# An antibody Fv against a YdhG-like protein

The target is a YdhG-like domain-containing protein from Bacteroidota.

Target sequence: MASEIAELDNYYLKHPEPIQGCLLALKSIILAADKEISHERIYQIPFFCYKGKKLCFLWVNRKKLLLGFVEDKSLFPKIPGVRSKDQFSTMIIDPNADLPLEIILKNLQDGIAKYDRL

Starting Fv, numbered sequentially along its heavy (H:) and light (L:) chains: VH: EVKLEESGGGLVQPGGSMKLSCAASGFEDLNWRMDWVRQSPEKGLEWVAEILTESKGYATNYAESVKGRFTISRDDSRSVVYLQMNNLKPEDTGIYYCTGLMFIYWGQGTTLTVSS VL: DIVLTQSPASLAVSLGQRATISCRASESLSSGGYSQLNWFQQKAGQPPKFLIYAASVLRSGVPARFSGSGSGTDFSLIIHPVEEDDTAVYFCQQEDKFPYTFGGGTKLEIK

Co-folded model of the target and the binder:
């Protein structure tokens, strides 16, 4: 518990600006969108879960900041050789530009609504 | 472009009733919480009511000052939010705004005047 | 109910200078470690315009001369440098705890 919190905090703090500030802003947007969203370390990156189900994640890959939204894989056929990464819808976030707040919030609400209907 | 447009305001006597409408457009699905906020010189900005999404059972909440007198509702097939206001009081006078997506979107407002 | 107290009630700032607007909450605003304290700008005859989400995140299209900070009970909106277009009333608003509440507003004038 304490070790996972420290590792999760370290993920944000290990990045240089402007990436660090952007990640922390994205964390704020996501956590404030619904009281049922939890912040977890999954695959060694920050994940955000809604009622125990993976909703979205933040990942810095080769200096690209990615915000990924988990797609409902139960609705898609399983394709041999498809990695788990290929089943996420991702956006590249430019840490030097305005955050697309409205788009992010709309995507979060859509994911929340999908899980609420299951 | 998301647009919210309120209608139905006007002059009404104390004890009267009025129904406000908020037409929403510029999106594929109206899939967020909708709120009414009013503004008056005496009280400033005051949250009035909320209605949650279909996926959350269209749950509603009201400010204490309007509970029992006001009813918020929505018709997602028409993308309209309503505010039924009964037993109106002079202190209900103000500009009524429809809001969406956690207060990010606002209409232009519709004015309600409750006066004898 | 959480009372949001803004100060000053009004201020006049010279063009190009810094304007600082305070918002104090009667209870700590804390949800998941972040404060759901927003900032709005309202110009005469217009509805409020959303500026800042969760204390410090600017809405797309809001100029970088606007910034927000604070946590717990003490929050600030800073405008630097102030421009003529910034003449407006500024409100803080919380949705951390029900019922949602607004500050009384701060009128900014450019002298």
């Amino acid at each position: 518990m304490a070790s996972e919190i420290a590792e999760l905090d370290n993920y944000y703090l290990k990045h240089p600006e402007p990436i660090q500030g952007c990640l922390l802003a994205l964390k704020s947007i996501i956590l404030a969108a619904d009281k049922e969203i939890s912040h977890e370390r999954i695959y060694q990156i920050p994940f955000f879960c809604y009622k125990g189900k993976k909703l979205c994640f933040l990942w810095v890959n080769r200096k690209k900041l990615l915000l990924g939204f988990v797609e409902d894989k139960s609705l898609f056929p399983k394709i041999p050789g498809v990695r788990s990464k290929d089943q996420f819808s991702t956006m590249i976030i430019d840490p030097n530009a305005d955050l697309p707040l409205e788009i992010i919030l709309k995507n979060l609400q859509d994911g929340i609504a999908k899980y609420d209907r299951l | 472009e998301v647009k919210l447009e309120e209608s139905g305001g006007g002059l009404v006597q104390p004890g009267g009733s009025m129904k406000l409408s908020c037409a929403a457009s510029g999106f594929e699905d109206l899939n967020w919480r909708m709120d009414w906020v009013r503004q008056s010189p005496e009280k400033g900005l005051e949250w009035v009511a909320e209605i949650l999404t279909e996926s959350k059972g269209y749950a509603t909440n009201y400010a204490e000052s309007v509970k029992g007198r006001f009813t918020i509702s929505r018709d997602d097939s028409r993308s309209v939010v309503y505010l039924q206001m009964n037993n109106l009081k002079p202190e209900d006078t103000g500009i009524y705004y429809c809001t969406g997506l956690m207060f990010i979107y606002w209409g232009q407002g519709t004015t309600l005047t409750v006066s004898s | 109910d959480i009372v949001l107290t803004q100060s000053p009630a009004s201020l006049a700032v010279s063009l190009g200078q810094r304007a600082t607007i305070s918002c104090r909450a009667s209870e700590s605003l804390s949800s998941g470690g972040y404060s759901q304290l927003n900032w709005f700008q309202q110009k005469a005859g217009q509805p409020p315009k959303f500026l800042i989400y969760a204390a410090s995140v600017l809405r797309s299209g809001v100029p970088a001369r606007f910034s927000g900070s604070g946590s717990g009970t003490d929050f600030s909106l800073i405008i630097h440098p102030v421009e003529e277009d910034d003449t407006a009333v500024y409100f803080c608003q919380q949705e951390d705890k029900f019922p949602y509440t607004f500050g009384g507003g701060t009128k900014l004038e450019i002298k």

The structures and binding effects described here, however plausible, are computed predictions and not measurements.

## Light-chain tyrosines

Design 1 substitutes Y to S at position L:34 and Y to W at position L:53. In CDR-L1, L:Y34 lies against target residues (always unprefixed) K27, S28 and L31. Framework residue L:Y53 covers I29, A32, L101 and L105 and hydrogen-bonds to the I29 backbone. Engineered into the starting Fv, the pair roughly preserves predicted binding and is not kept. Serine adds hydrogen bonds to S28, while tryptophan gives up L105 and the backbone bond, so gains and losses may cancel.

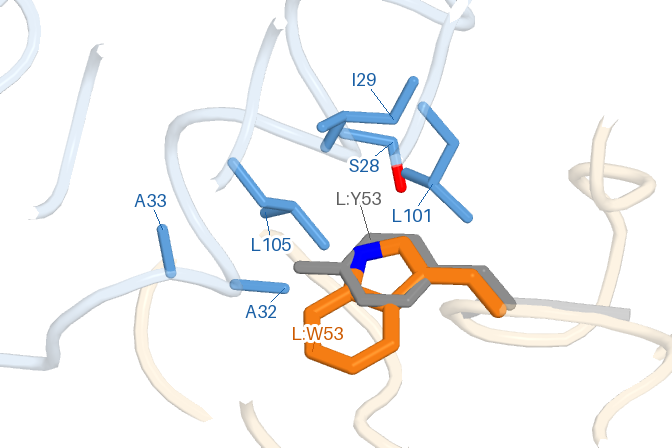
Y to W at L:53 near I29, A32, L101 and L105, with the old side chain gray, the new one orange and target residues blue. In every panel, a dashed line is a polar contact in that particular model; some don't hold up in repeat predictions, and the text doesn't count them.

## Heavy-chain loops and nearby positions

Design 2 substitutes W to I at position H:32 and K to F at position H:56. H:W32 rests on K106, and H:K56 makes salt bridges with D34 and D116 and a hydrogen bond to Y50. What the pair does to predicted binding is weaken it greatly, and no reliable pose emerges. Phenylalanine cannot pair with an acidic site, though the lost tryptophan may matter too.

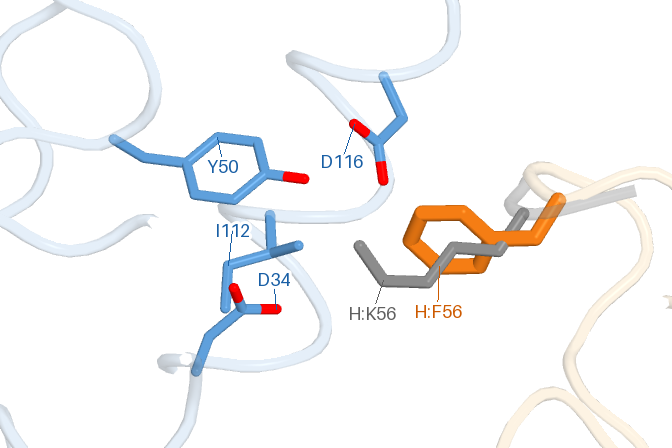
K to F at H:56, laid onto the earlier pose, near D34, Y50 and D116.

Design 3 substitutes E to V at position H:54, a salt-bridge partner of R117, and Y to E at position H:105, which contacts E102 and K106. This leaves the modelled hold on the target far looser than the starting Fv's, again with an uncertain pose. Plausibly, valine forfeits a charge pair while the new glutamate is repelled by E102.

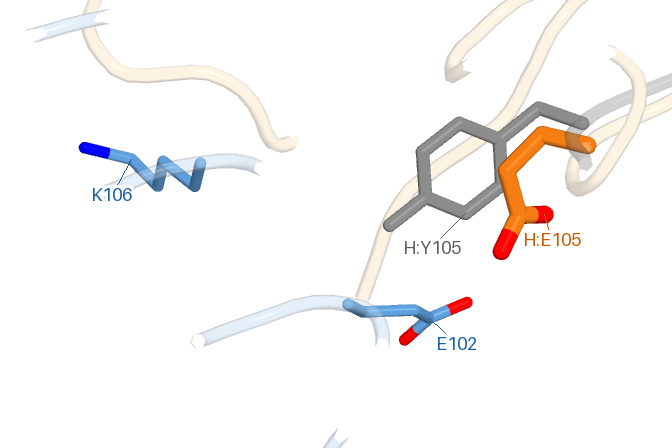
Y to E at H:105, with E102 and K106.

Design 4 substitutes L to P at position H:101, which sits on L105 and K106, and S to A at position L:60, which grazes D98 and L99. Against the target, this makes for a worse predicted binder. Proline keeps only L105, and alanine still grazes D98. H:D29 gains a salt bridge to K106, but H:N31 and H:W32 lose their contacts, suggesting that a change in CDR-H3 can unsettle CDR-H1.

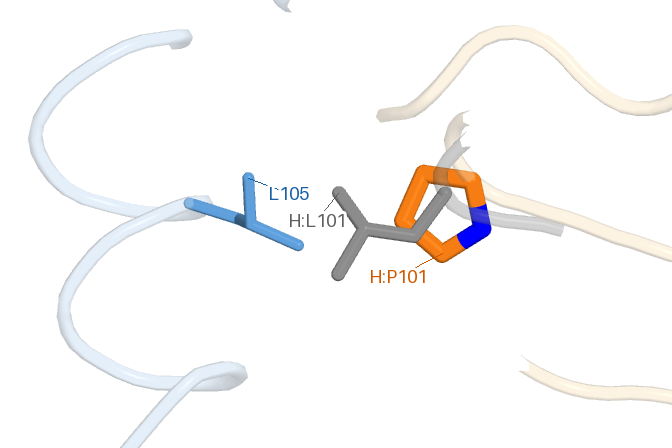
L to P at H:101 beside L105, with the old binder laid onto the new pose.

Design 5 substitutes D to N at position H:29, which has no lasting contact, and W to F at position H:32, which rests on K106. This variant is predicted to bind more strongly than the starting Fv and becomes the best design so far. H:N29 hydrogen-bonds to D110, while H:F32 only brushes Q109. A neutral amide probably suits D110 better than another acid does, though the two substitutions are not tested separately.

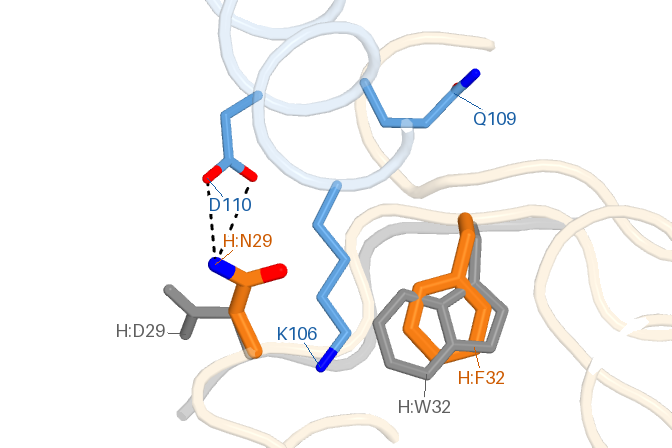
W to F at H:32 and D to N at H:29, with K106, Q109 and D110.

## The hydrophobic patch and its edges

Design 6 substitutes M to L at position H:102, which touches A33, and Y to V at position L:34, now touching L31. Engineered into the best design so far, the pair tightens predicted binding and is carried forward. Leucine reaches L105, and valine nestles against S28, L31 and A32. H:N31 also gains A113, although L:Q36 loses its bond to the A32 backbone. Compact nonpolar side chains may fit these helical surfaces more closely.

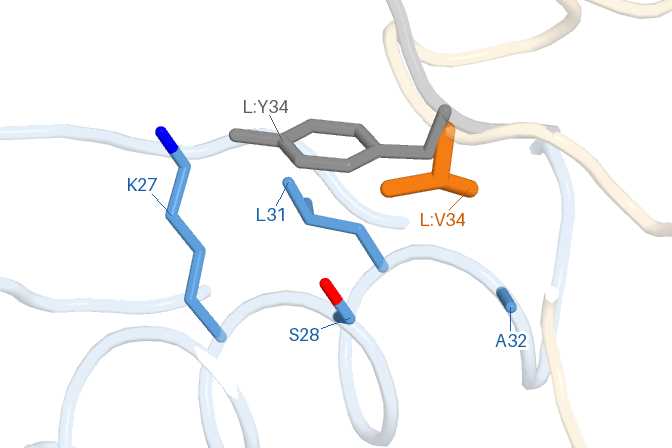
Y to V at L:34, with K27, S28, L31 and A32.

Design 7 substitutes Y to G at position H:105, which lies on E102, and V to I at position L:57, which covers A25 and I29. The expected effect on binding is to weaken it sharply relative to design 6. Glycine makes no lasting contact, and isoleucine keeps only A25. H:N29 also loses its hydrogen bonds to K106 and D110, so removing the ring may shift the whole heavy chain.

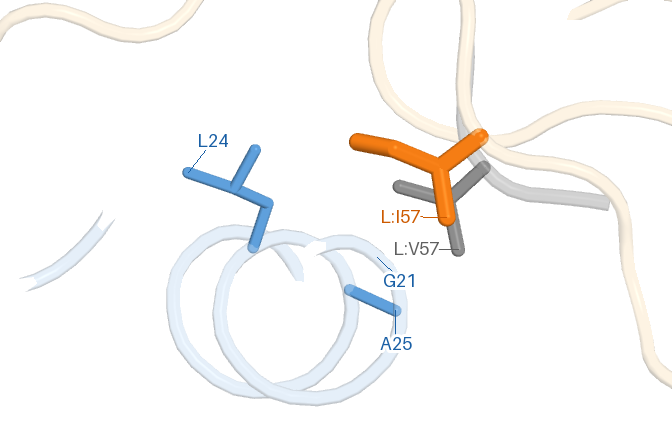
V to I at L:57 near G21, L24 and A25, with the old binder laid onto the new pose.

Design 8 substitutes F to I at position H:32 and L to V at position H:102, which in design 6 lean on K106 and L105, respectively. The predicted hold on the target ends up far looser. Isoleucine still meets K106, but valine appears too short to reach L105. H:N29 loses D110, H:N31 loses A113 and H:L101 loses K106.

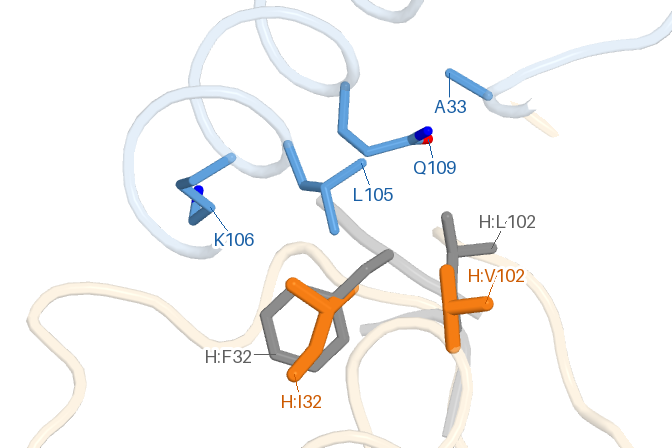
F to I at H:32 and L to V at H:102, with A33, L105, K106 and Q109.

Design 9 substitutes Y to T at position L:53 and D to S at position L:96. The tyrosine spans I29, A32, L101 and L105 and bonds to the backbone of I29 and A33, while the L:D96 backbone bonds to K35. The result is a worse predicted binder than design 6. Threonine retains only L101 and serine loses K35; either loss could contribute.

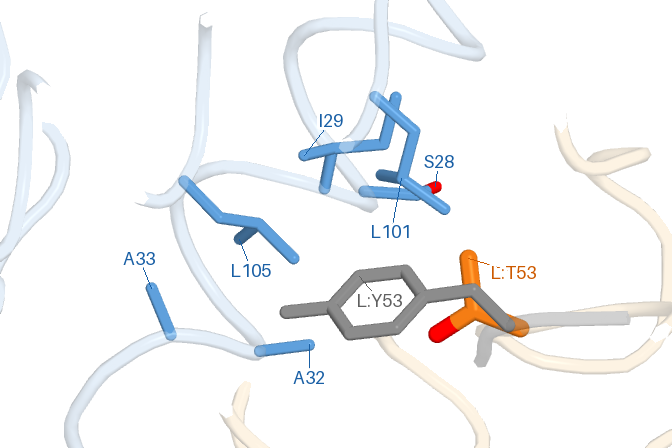
Y to T at L:53, with I29, A32, A33, L101 and L105.

Design 10 substitutes G to R at position L:32, which only skims L31, and Y to G at position L:53, the same tyrosine. This variant is about equal to design 6 in predicted binding and is not kept. Glycine contacts nothing steadily, but arginine bonds to the backbone of L31 and I37 and lies along K35. L:F50 reaches L101 and L:A54 reaches S28. These gains may offset the missing ring, so the tyrosine is not indispensable.

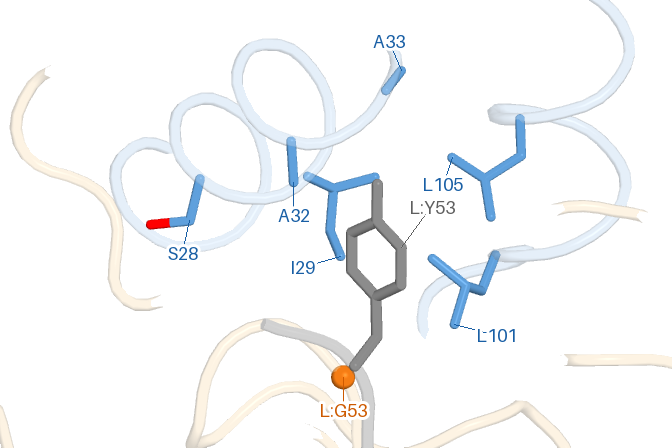
Y to G at L:53, with S28, I29, A32, L101 and L105.

## CDR-H1, CDR-L1 and CDR-L2

Design 11 substitutes N to W at position H:31, which bonds to D110 and touches A113, and V to I at position L:57, over A25 and I29. Engineered into design 6, the pair loosens predicted binding. Tryptophan lies on L105, K106 and Q109, and isoleucine adds S28. However, H:N29 loses its hydrogen bonds and H:F32 loses K106, suggesting that extra bulk poorly replaces the polar contacts around D110.

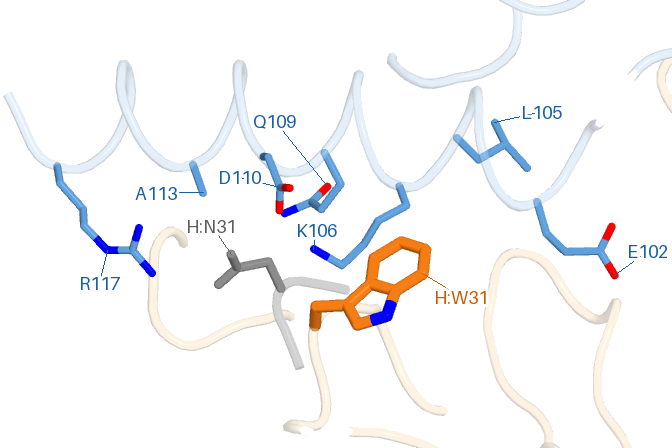
N to W at H:31, with L105, K106, Q109, D110 and A113.

Design 12 substitutes S to E at position L:31, in faint contact with K35, and A to W at position L:54, in faint contact with S28 and A32. In the model, this weakens binding greatly compared with design 6. Glutamate forms no steady pair with K35. Tryptophan presses on S28, I29 and A32, perhaps as a wedge, since H:L101, H:I104 and L:V34 all lose contacts.

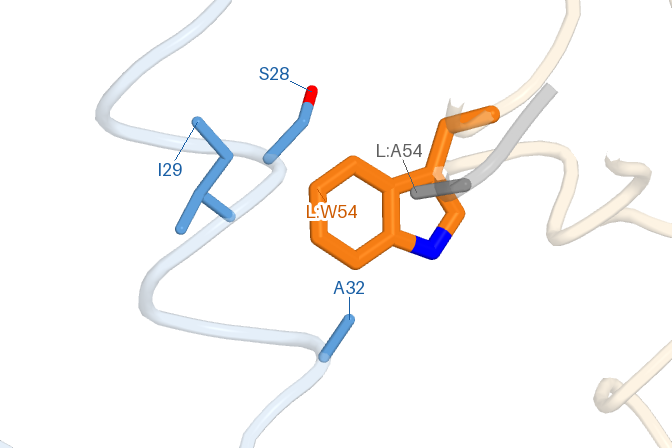
A to W at L:54, with S28, I29 and A32.

Design 13 substitutes V to Q at position L:34, set against S28, L31 and A32, and R to Y at position L:59, salt-bridged to E102. This leaves the computed hold far looser than that of design 6. Glutamine keeps only S28. Tyrosine touches L101 and hydrogen-bonds to E102, probably a poor exchange for the charge pair. H:N29 and H:N31 lose contacts too.

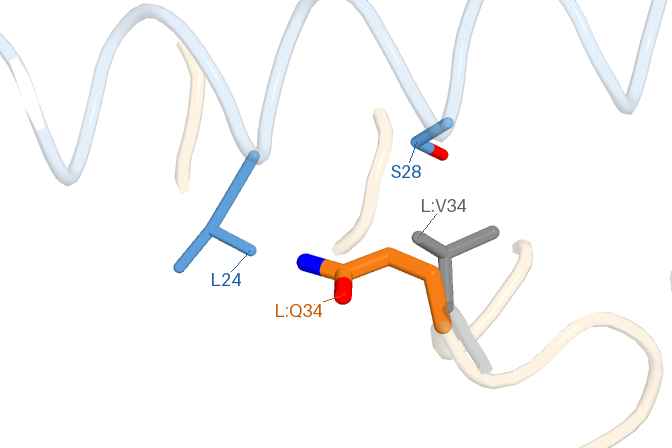
V to Q at L:34 near L24 and S28, with the old binder laid onto the new pose.

Design 14 substitutes F to Y at position H:32, on K106, and S to F at position L:60, at the fringe of D98 and L99. Against the target, this makes for a far worse predicted binder than design 6. Tyrosine adds Q109 and phenylalanine settles on D98, yet H:N29 loses its hydrogen bonds and H:N31 loses A113. Either larger side chain could be displacing CDR-H1.

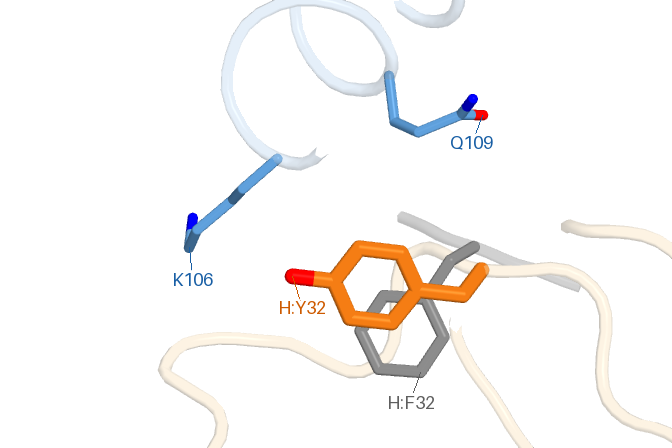
F to Y at H:32, with K106 and Q109.

## CDR-H3 and the interface rim

Design 15 substitutes T to P at position H:53, which has no stable contact, and I to V at position H:104, which touches L101 and E102. This variant is a stronger predicted binder than design 6 and becomes the best design so far. Proline stays off the target, valine keeps only E102, and H:L102 leaves L105, while L:Y53 gains a bond to the A32 backbone. These contacts do not readily explain the gain, though proline may stiffen CDR-H2.

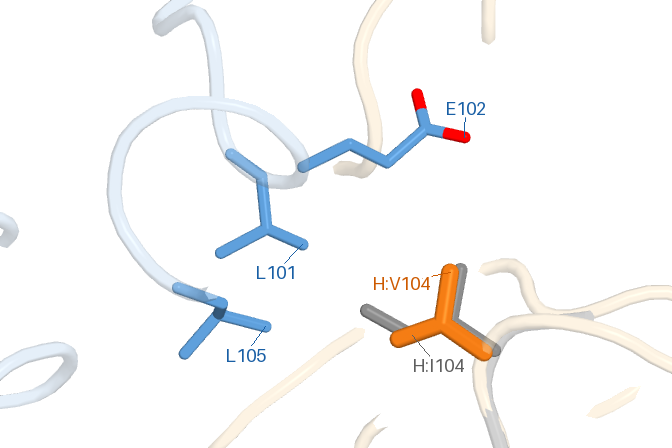
I to V at H:104, with L101, E102 and L105.

Design 16 substitutes E to D at position H:28 and L to K at position H:52, neither in steady contact with the target. Engineered into design 15, the pair approximately preserves predicted binding and is not kept. Neither new residue engages the target, which likely explains the tolerance.

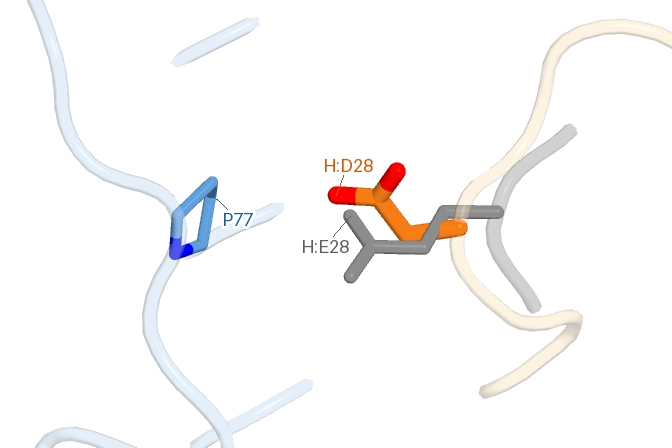
E to D at H:28, with P77.

Design 17 substitutes A to S at position L:54, which grazes S28 and A32, and D to N at position L:96, whose backbone bonds to K35. Their expected effect is to leave binding much as it is, and design 15 stays. Both contacts persist, presumably because serine is small and a backbone bond needs no side-chain charge.

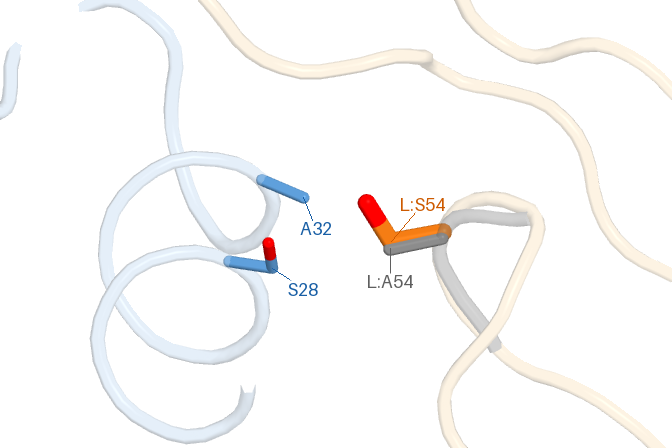
A to S at L:54, with S28 and A32.

## What the target wants

The best design overall is design 15, with a confidently modelled interface and far stronger predicted binding than the start. It carries H:N29, H:F32, H:P53, H:L102, H:V104 and L:V34.

Its sequence: VH: EVKLEESGGGLVQPGGSMKLSCAASGFENLNFRMDWVRQSPEKGLEWVAEILPESKGYATNYAESVKGRFTISRDDSRSVVYLQMNNLKPEDTGIYYCTGLLFVYWGQGTTLTVSS VL: DIVLTQSPASLAVSLGQRATISCRASESLSSGGVSQLNWFQQKAGQPPKFLIYAASVLRSGVPARFSGSGSGTDFSLIIHPVEEDDTAVYFCQQEDKFPYTFGGGTKLEIK

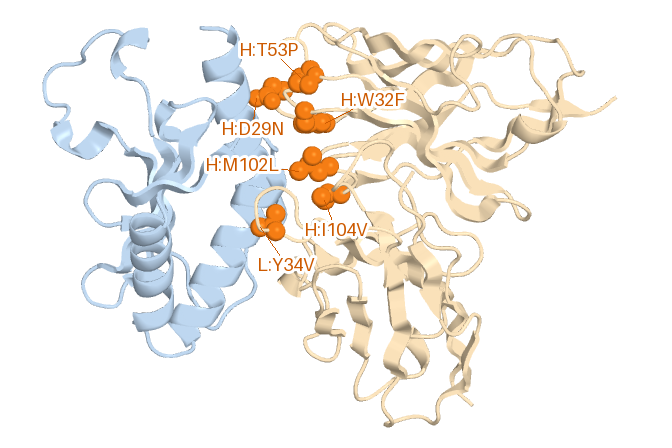
The whole final complex, with the target pale blue, the binder pale orange and side chains that differ from the start as orange spheres.

Because every substitution comes in a pair, preferences at single positions are inferences. The predictions favor close nonpolar packing in the center: L:V34 on S28, L31 and A32, H:L101 and H:L102 around L105 and A33, and H:F32 and H:Y105 beside K106 and E102. L:Y53 bridges I29, A32, L101 and L105, though other contacts can apparently compensate for it.

Around this center, they favor neutral amides at H:29 and H:31 facing D110; every design that loses the H:N29 bond to D110 is predicted to bind worse. They also favor keeping the charge pairs of H:E54 with R117, H:K56 with D116 and L:R59 with E102.

The predictions argue against bulky rings at H:31, L:54 and L:60, an acid or glycine at H:105, and trimming the leucines at H:101 and H:102. New contacts at one position appear to be of little value when the neighboring loops lose theirs.